The target was a metal-sulfur cluster assembly factor. Its site for the nanobody binder combined loops with parts of a helix and strands. Every structure and binding effect described here was computed, not measured.

Target sequence: MPTKEEVTNVLKQVKDPEIGMDIITLNLVYEVRVENGSVYIRMTFTTPFCPYGPALVDDMKKRVRALEGVSDVNVEVVFDPPWQPSEELRVMFGIGVR

Starting nanobody: QVQLQESGGGLVQAGGSLRLSCAASGSSFIFDWQGWYRQAPGKEREFVAEISSSGETEYRDSVKGRFTISRDNAKNTVYLQMNSLKPEDTAVYYCAAAYIERGEYYVYWGQGTQVTVSS

A model of the two together, with the target as the first chain:
């Protein structure tokens, strides 16, 4: 059966095309749940207008679906709460400043 | 099919004003977010302003106090009032809108309108 750690490792391969960093490091993934073969992911983007957003969701669904034992992947995009970069991202790399 | 159309661009002298409009067609709903971006030749597209369905606004620092975003839900239109224009504001301005319905995420962009500010 797939594990939360296996799913998270797959998500680390998915990059935000505007920033060039993976969605886990960017703090874009709010929740990962794995129950038997069903995977649920709740996430956000740095902006509601990301032109690559819908395609990125499709790509992450495909990558997670390819894991052995995964039967179903549900991705929910939310913008409440608004995205906040981690303190490390803000301080060390200047990410999240408008 | 949802389409966004910008208008109101043009040539203006530094210190002048323009008002951009972005009308949406093909939609029976109010967007959750609407915004403006701009792109100068040879540069990356950059954020200018955004407004939520509740009326909350955000601006790029370099335009704060000069630009004002607003929306008219009855006309399904978002506006950008641009005052005290500078040559550095010269760019193609793009309208954007986003909507979430029953967990589905939709993003729309307009074709752009040229704004040229002469010194």
């Amino acid at each position: 059966m797939p594990t939360k750690e296996e799913v998270t490792n797959v998500l680390k391969q998915v990059k935000d095309p505007e920033i060039g960093m993976d969605i886990i490091t960017l703090n874009l993934v709010y929740e990962v749940r794995v129950e038997n073969g069903s995977v649920y992911i709740r996430m956000t983007f740095t902006t509601p207008f990301c032109p690559y957003g819908p395609a990125l969701v499709d790509d992450m669904k495909k990558r997670v679906r390819a894991l052995e034992g995964v039967s179903d992947v549900n991705v929910e995009v939310v913008f409440d709460p608004p995205w906040q970069p981690s303190e490390e991202l803000r301080v060390m790399f200047g990410i999240g400043v408008r | 099919q949802v389409q966004l159309q910008e208008s109101g661009g043009g040539l203006v002298q530094a210190g002048g004003s323009l008002r951009l409009s972005c009308a949406a067609s093909g939609s029976s709903f109010i967007f959750d977010w609407q915004g403006w971006y701009r792109q100068a030749p040879g540069k990356e597209r950059e954020f200018v302003a955004e407004i939520s369905s509740s009326g909350e606004t955000e601006y790029r620092d370099s335009v704060k106090g000069r630009f004002t975003i607003s929306r008219d839900n009855a006309k399904n239109t978002v506006y950008l009032q641009m005052n005290s224009l500078k040559p550095e504001d010269t760019a193609v301005y793009y309208c954007a809108a986003a909507y979430i319905e029953r967990g589905e995420y939709y993003v729309y962009w307009g074709q752009g309108t040229q704004v040229t500010v002469s010194s």

Residues are numbered sequentially along each chain, not by an antibody scheme. The starting interface centered on target F49, a loop residue surrounded by binder W33 in CDR1, E50 in CDR2, A96, A98 and V107 in CDR3, and framework Y37 and W109. Each design was made from and compared with the reference, the best design up to that point.

## Design 1

A98→L enlarged a CDR3 alanine that lay against target P48 and F49. Predicted affinity decreased sharply, and no reliable binding pose emerged. The space beside this target loop was probably too tight for leucine.

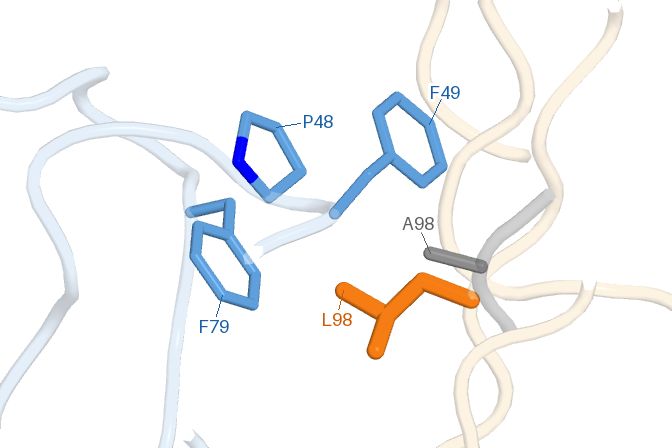
Binder A98→L, with the old side chain gray, the new one orange, and target P48, F49 and F79 blue. Only one of the repeated predictions is pictured each time, with dashes for its possible hydrogen bonds; a bond that most other predictions lack is treated as absent in the text.

## Design 2

E58→L/A98→L paired the same leucine with a swap at CDR2 E58, which only grazed target R98. The pair was computed to be highly unfavorable and gave no dependable pose. A98→L had done as much alone, leaving the effect of E58→L unknown.

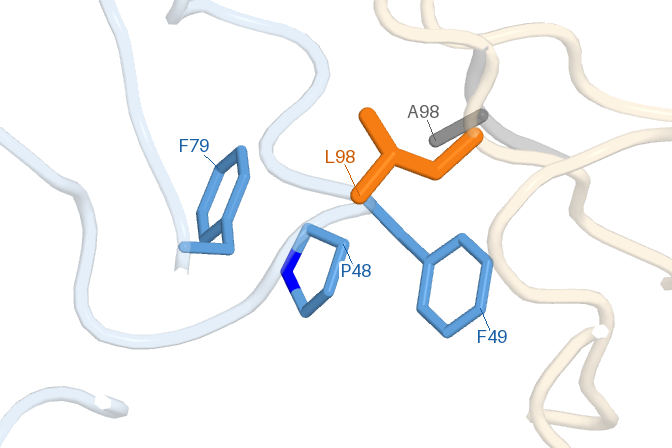
Binder A98→L overlaid on the reference pose, with target P48, F49 and F79.

## Design 3

Y105→V replaced a CDR3 tyrosine that contacted target F45, P48, G53, P54, V77 and F79 and hydrogen-bonded to the P48 backbone. Predicted affinity decreased greatly, and the binder could not be placed with confidence. Valine presumably could not span this nonpolar patch, and it had no hydroxyl to offer.

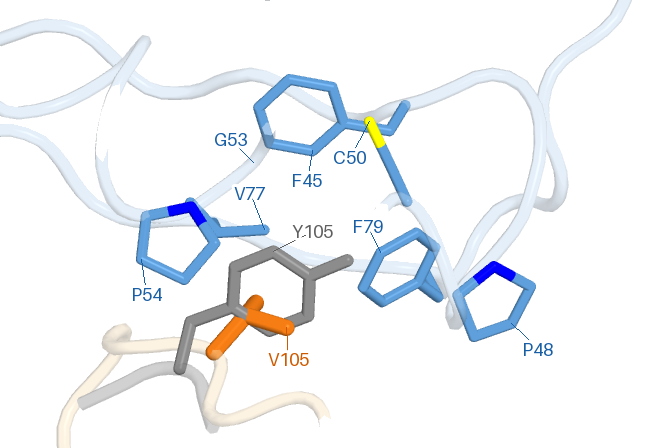
Binder Y105→V overlaid on the reference pose, with target F45, P48, P54 and F79.

## Design 4

W33→M/V107→Y changed the CDR1 tryptophan touching target P48, F49 and F79 and the CDR3 valine touching target F49 and P54. A large decrease in predicted affinity followed, with no clear pose. Lost aromatic packing or crowding by the tyrosine could have been responsible.

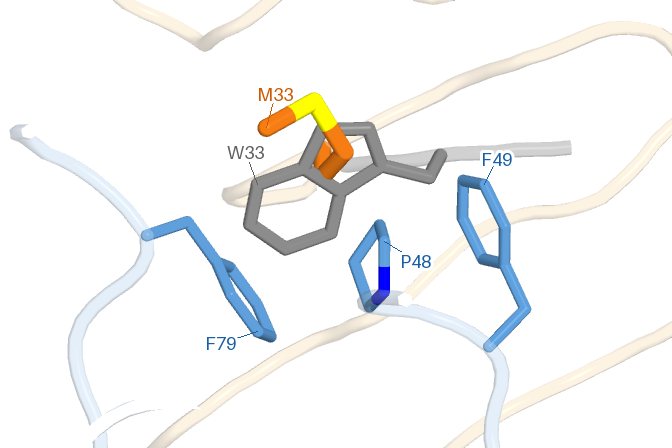
Binder W33→M beside target P48, F49 and F79.

## Design 5

Y105→P put proline in place of the tyrosine lying between the target's loop and helix. This was computed to be strongly unfavorable, and the pose was uncertain. Loss of the aromatic ring was again the likely cause, perhaps compounded by proline's restriction of the backbone.

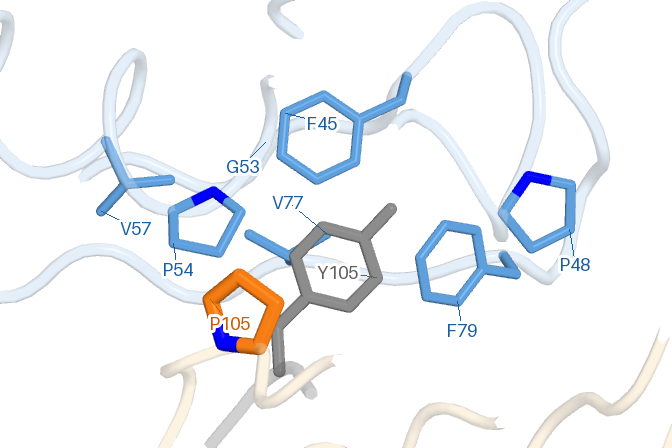
Binder Y105→P with target F45, P48, P54, V57 and F79.

## Design 6

E58→D/A98→D shortened the glutamate near target R98 and placed an acid where alanine met target P48 and F49. Predicted affinity decreased steeply, leaving no reliable pose. Burying a larger, charged group against nonpolar rings was a plausible cost, although neither swap was tested alone.

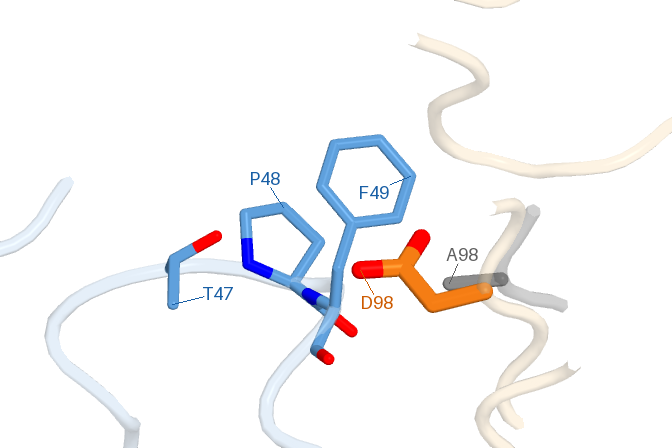
Binder A98→D overlaid on the reference pose, with target T47, P48 and F49.

## Design 7

Q34→L/Y105→I altered a CDR1 glutamine that scarcely reached target F49 and the tyrosine bonded to target P48. The combination was computed to be very unfavorable, with no trustworthy pose. This fitted a need for the ring at binder position 105, but Q34→L may also have contributed.

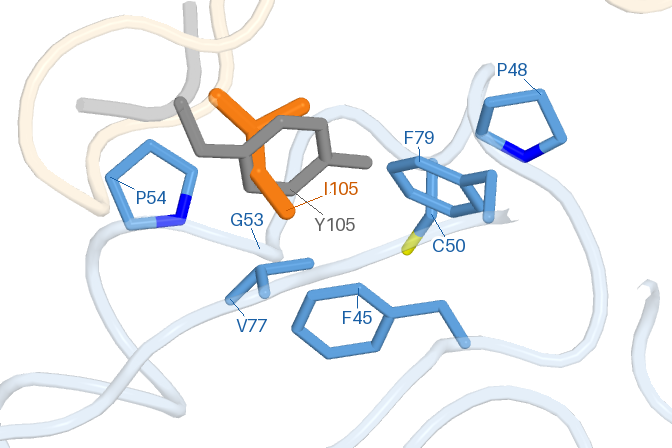
Binder Y105→I with target F45, P48, P54, V77 and F79.

## Design 8

E50→A trimmed a CDR2 glutamate that rested against target F49 and formed a salt bridge with target R98. Predicted affinity decreased markedly, and no convincing pose remained. Alanine lacked both the reach and the charge of glutamate, and either might have mattered.

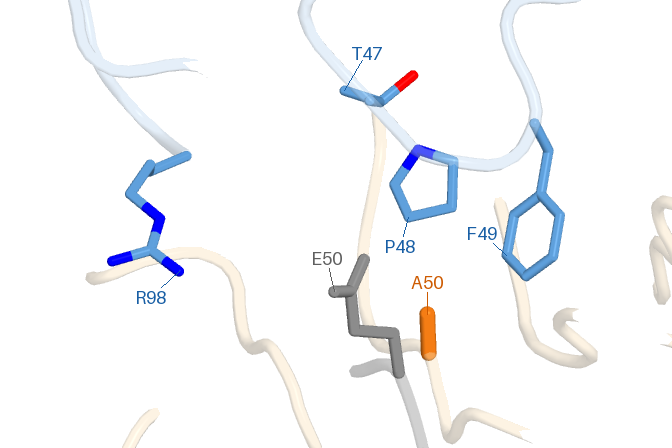
Binder E50→A with target T47, P48, F49 and R98.

## Design 9

E58→R reversed the charge of the CDR2 residue that grazed target R98. Predicted affinity increased, and this design became the reference.

The new arginine made no persistent target contact. Elsewhere, binder I100 met target V77, and binder E104 formed a salt bridge with target K61 while approaching the like-charged target D58. Binder F47 and E50 no longer engaged target R98. These mixed shifts did not clearly explain the gain.

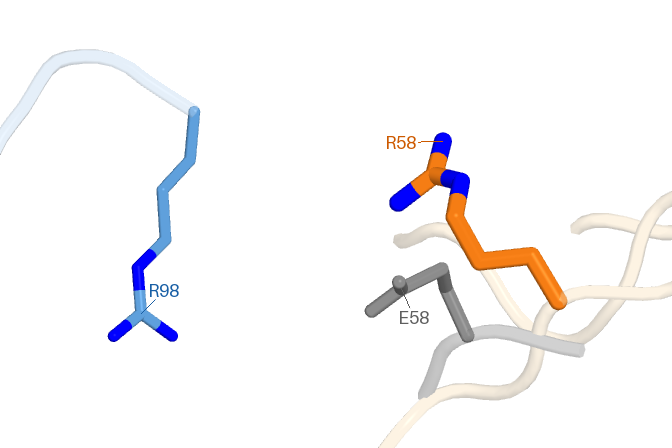
Binder E58→R with target R98.

## Design 10

E50→A was applied to the new reference, where the glutamate touched target F49 without a salt bridge. The swap was again computed to be highly unfavorable, and the pose was unresolved. The glutamate's value therefore seemed to extend beyond pairing with target R98.

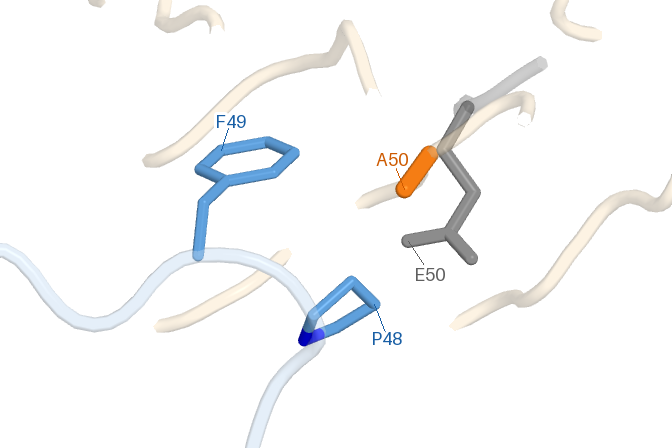
Binder E50→A beside target P48 and F49.

## Design 11

E104→W removed the CDR3 glutamate that paired with target K61 and sat near target D58. Predicted affinity decreased greatly, with no dependable pose. A bulky indole probably suited this charged patch poorly, and it gave up the salt bridge.

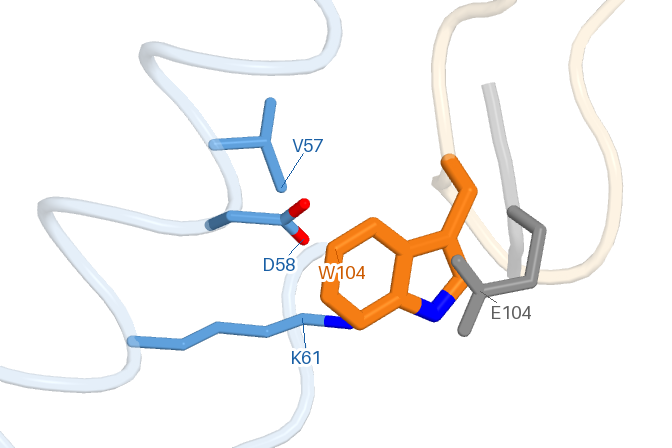
Binder E104→W overlaid on the reference pose, with target V57, D58 and K61.

## Design 12

W33→L/A97→W replaced the ring against target P48, F49 and F79 and enlarged a CDR3 alanine that hardly met F49. Together they were computed to be strongly unfavorable, and the binder had no reliable placement. Leucine may have covered the patch poorly, or the added tryptophan may have distorted CDR3.

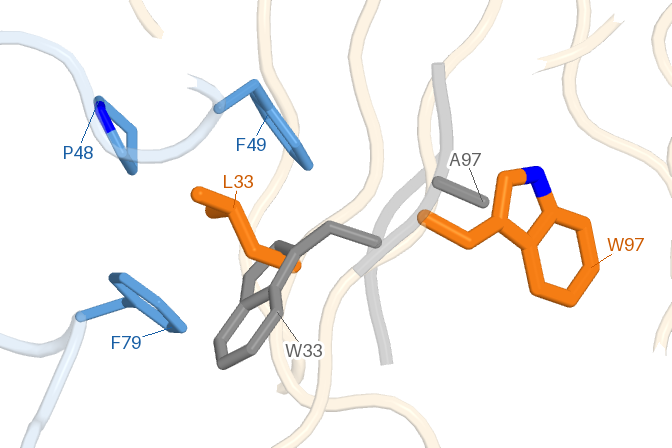
Binder W33→L/A97→W with target P48, F49 and F79.

## Design 13

I100→V/Y105→P shortened a CDR3 isoleucine touching target V77 and removed the tyrosine bonded to target P48. Predicted affinity decreased sharply, without a clear pose. Y105→P had been damaging alone, so little could be inferred about I100→V.

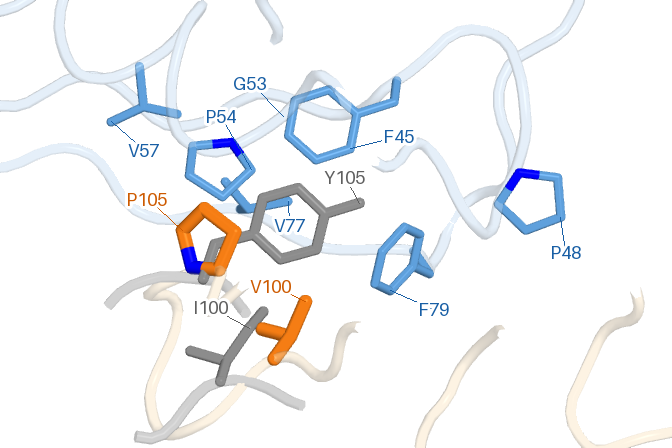
Binder I100→V/Y105→P with target F45, P48, P54, V77 and F79.

## Design 14

G103→Y added a side chain to a CDR3 glycine that only brushed target K61 and V75. Predicted affinity increased greatly, making this the reference, with R58 retained.

The tyrosine lay against target Y40, N74, V75 and E76. Its broad ring apparently gained enough packing on these strands to outweigh the loss of binder I100's contact with target V77 and binder E104's salt bridge. E104 also no longer sat near target D58, which may have helped.

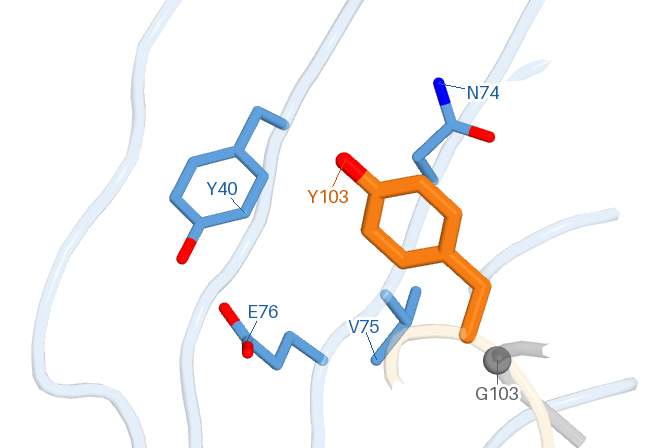
Binder G103→Y with target Y40, N74, V75 and E76.

## Design 15

Q34→M/E50→A changed two neighbors of target F49, the glutamine in marginal contact and the glutamate packed against it. The pair was computed to be very unfavorable.

Binder M34 remained marginal, while A50 touched target P48 and F49. Binder F47 gained contacts with target T47 and F49, and binder R58 bonded to the target F79 backbone. However, binder A98 lost target P48, and binder W109 lost its hydrogen bond to the target F49 backbone. Given its earlier results, E50→A was the likelier cause.

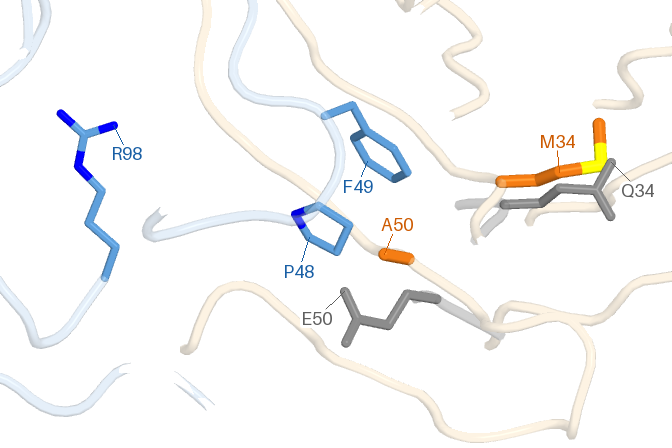
Binder Q34→M/E50→A with target P48, F49 and R98.

## Design 16

W33→Y/R58→E exchanged the ring against target P48, F49 and F79 and restored glutamate where arginine had no lasting contact. The combination was computed to be favorable and became the reference.

Binder Y33 kept the tryptophan's partners, and E58 grazed target R98, which again met binder F47 and paired with binder E50. A better-fitting ring or the recovered contacts could have explained the gain, but the swaps were not separated.

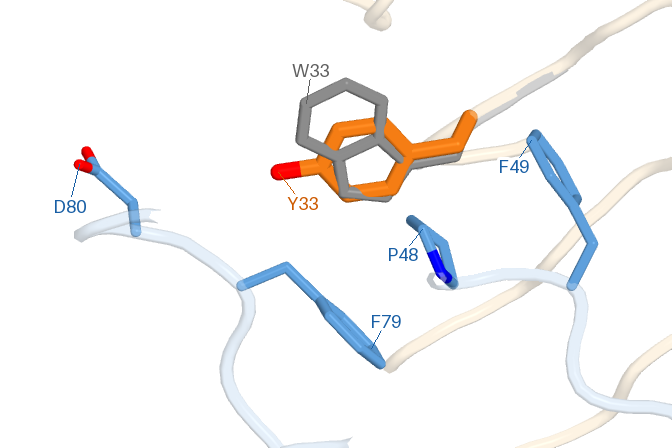
Binder W33→Y with target P48, F49, F79 and D80.

## Design 17

A98→T modestly enlarged the alanine against target P48 and F49. Predicted affinity decreased. Threonine kept both contacts and added a hydrogen bond to the target P48 backbone, which apparently did not repay the cost of fitting a branched, polar group into a tight space.

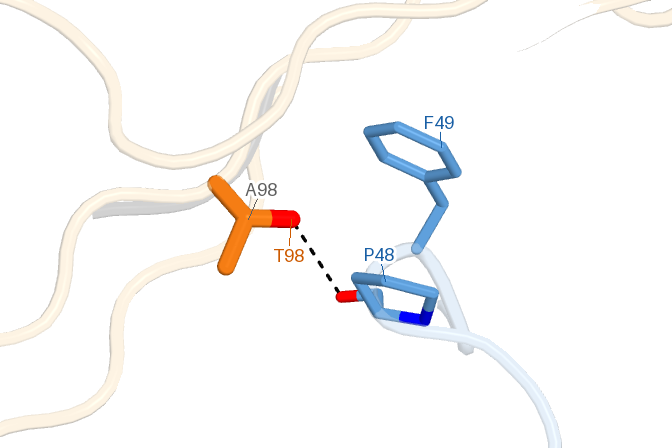
Binder A98→T beside target P48 and F49.

## Design 18

E50→A removed the glutamate that now both touched target F49 and paired with target R98. The decrease in predicted affinity was large. Alanine still met F49 but lost the salt bridge. Since this swap had also been costly without that bridge, glutamate's fuller packing probably mattered too.

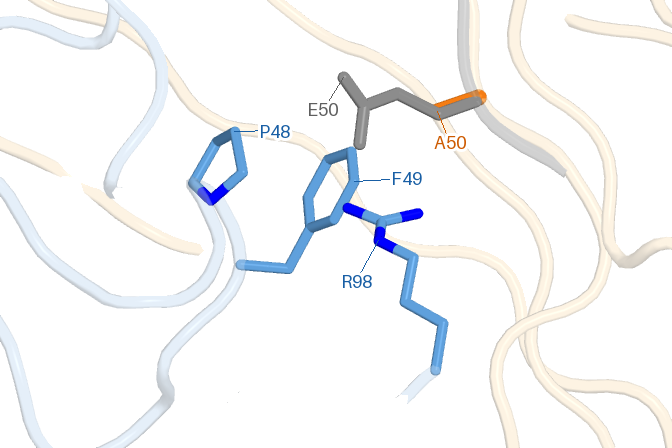
Binder E50→A with target P48, F49 and R98.

## What the target wants

Design 16 was the best overall, with a confidently modelled interface and predicted affinity far above that of the start. It carried W33→Y/G103→Y, position 58 having returned to glutamate.

Final nanobody: QVQLQESGGGLVQAGGSLRLSCAASGSSFIFDYQGWYRQAPGKEREFVAEISSSGETEYRDSVKGRFTISRDNAKNTVYLQMNSLKPEDTAVYYCAAAYIERYEYYVYWGQGTQVTVSS

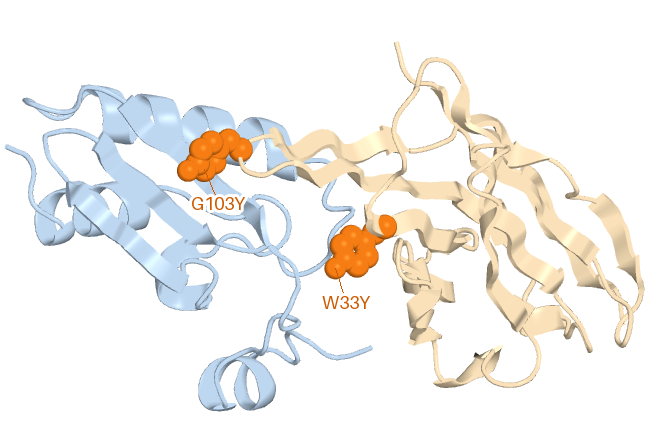
The final complex, with the target pale blue, the binder pale orange and side chains differing from the start as orange spheres.

The predictions favored a close fit around target P48 and F49. On the binder, this meant an aromatic ring at 33, a small alanine at 98 and glutamate at 50, whether or not it paired with target R98. Binder A96 and V107 added packing, while framework Y37 and W109 supplied hydrogen bonds, although none of these was varied alone.

They also favored two CDR3 tyrosines: Y105 on the nonpolar patch between the target's loop and helix, and Y103 on its strands. Binder position 58 accommodated either glutamate or arginine. The changes to avoid were enlarging binder A98, trimming E50, replacing Y105 with an aliphatic residue or proline, and putting tryptophan at 104.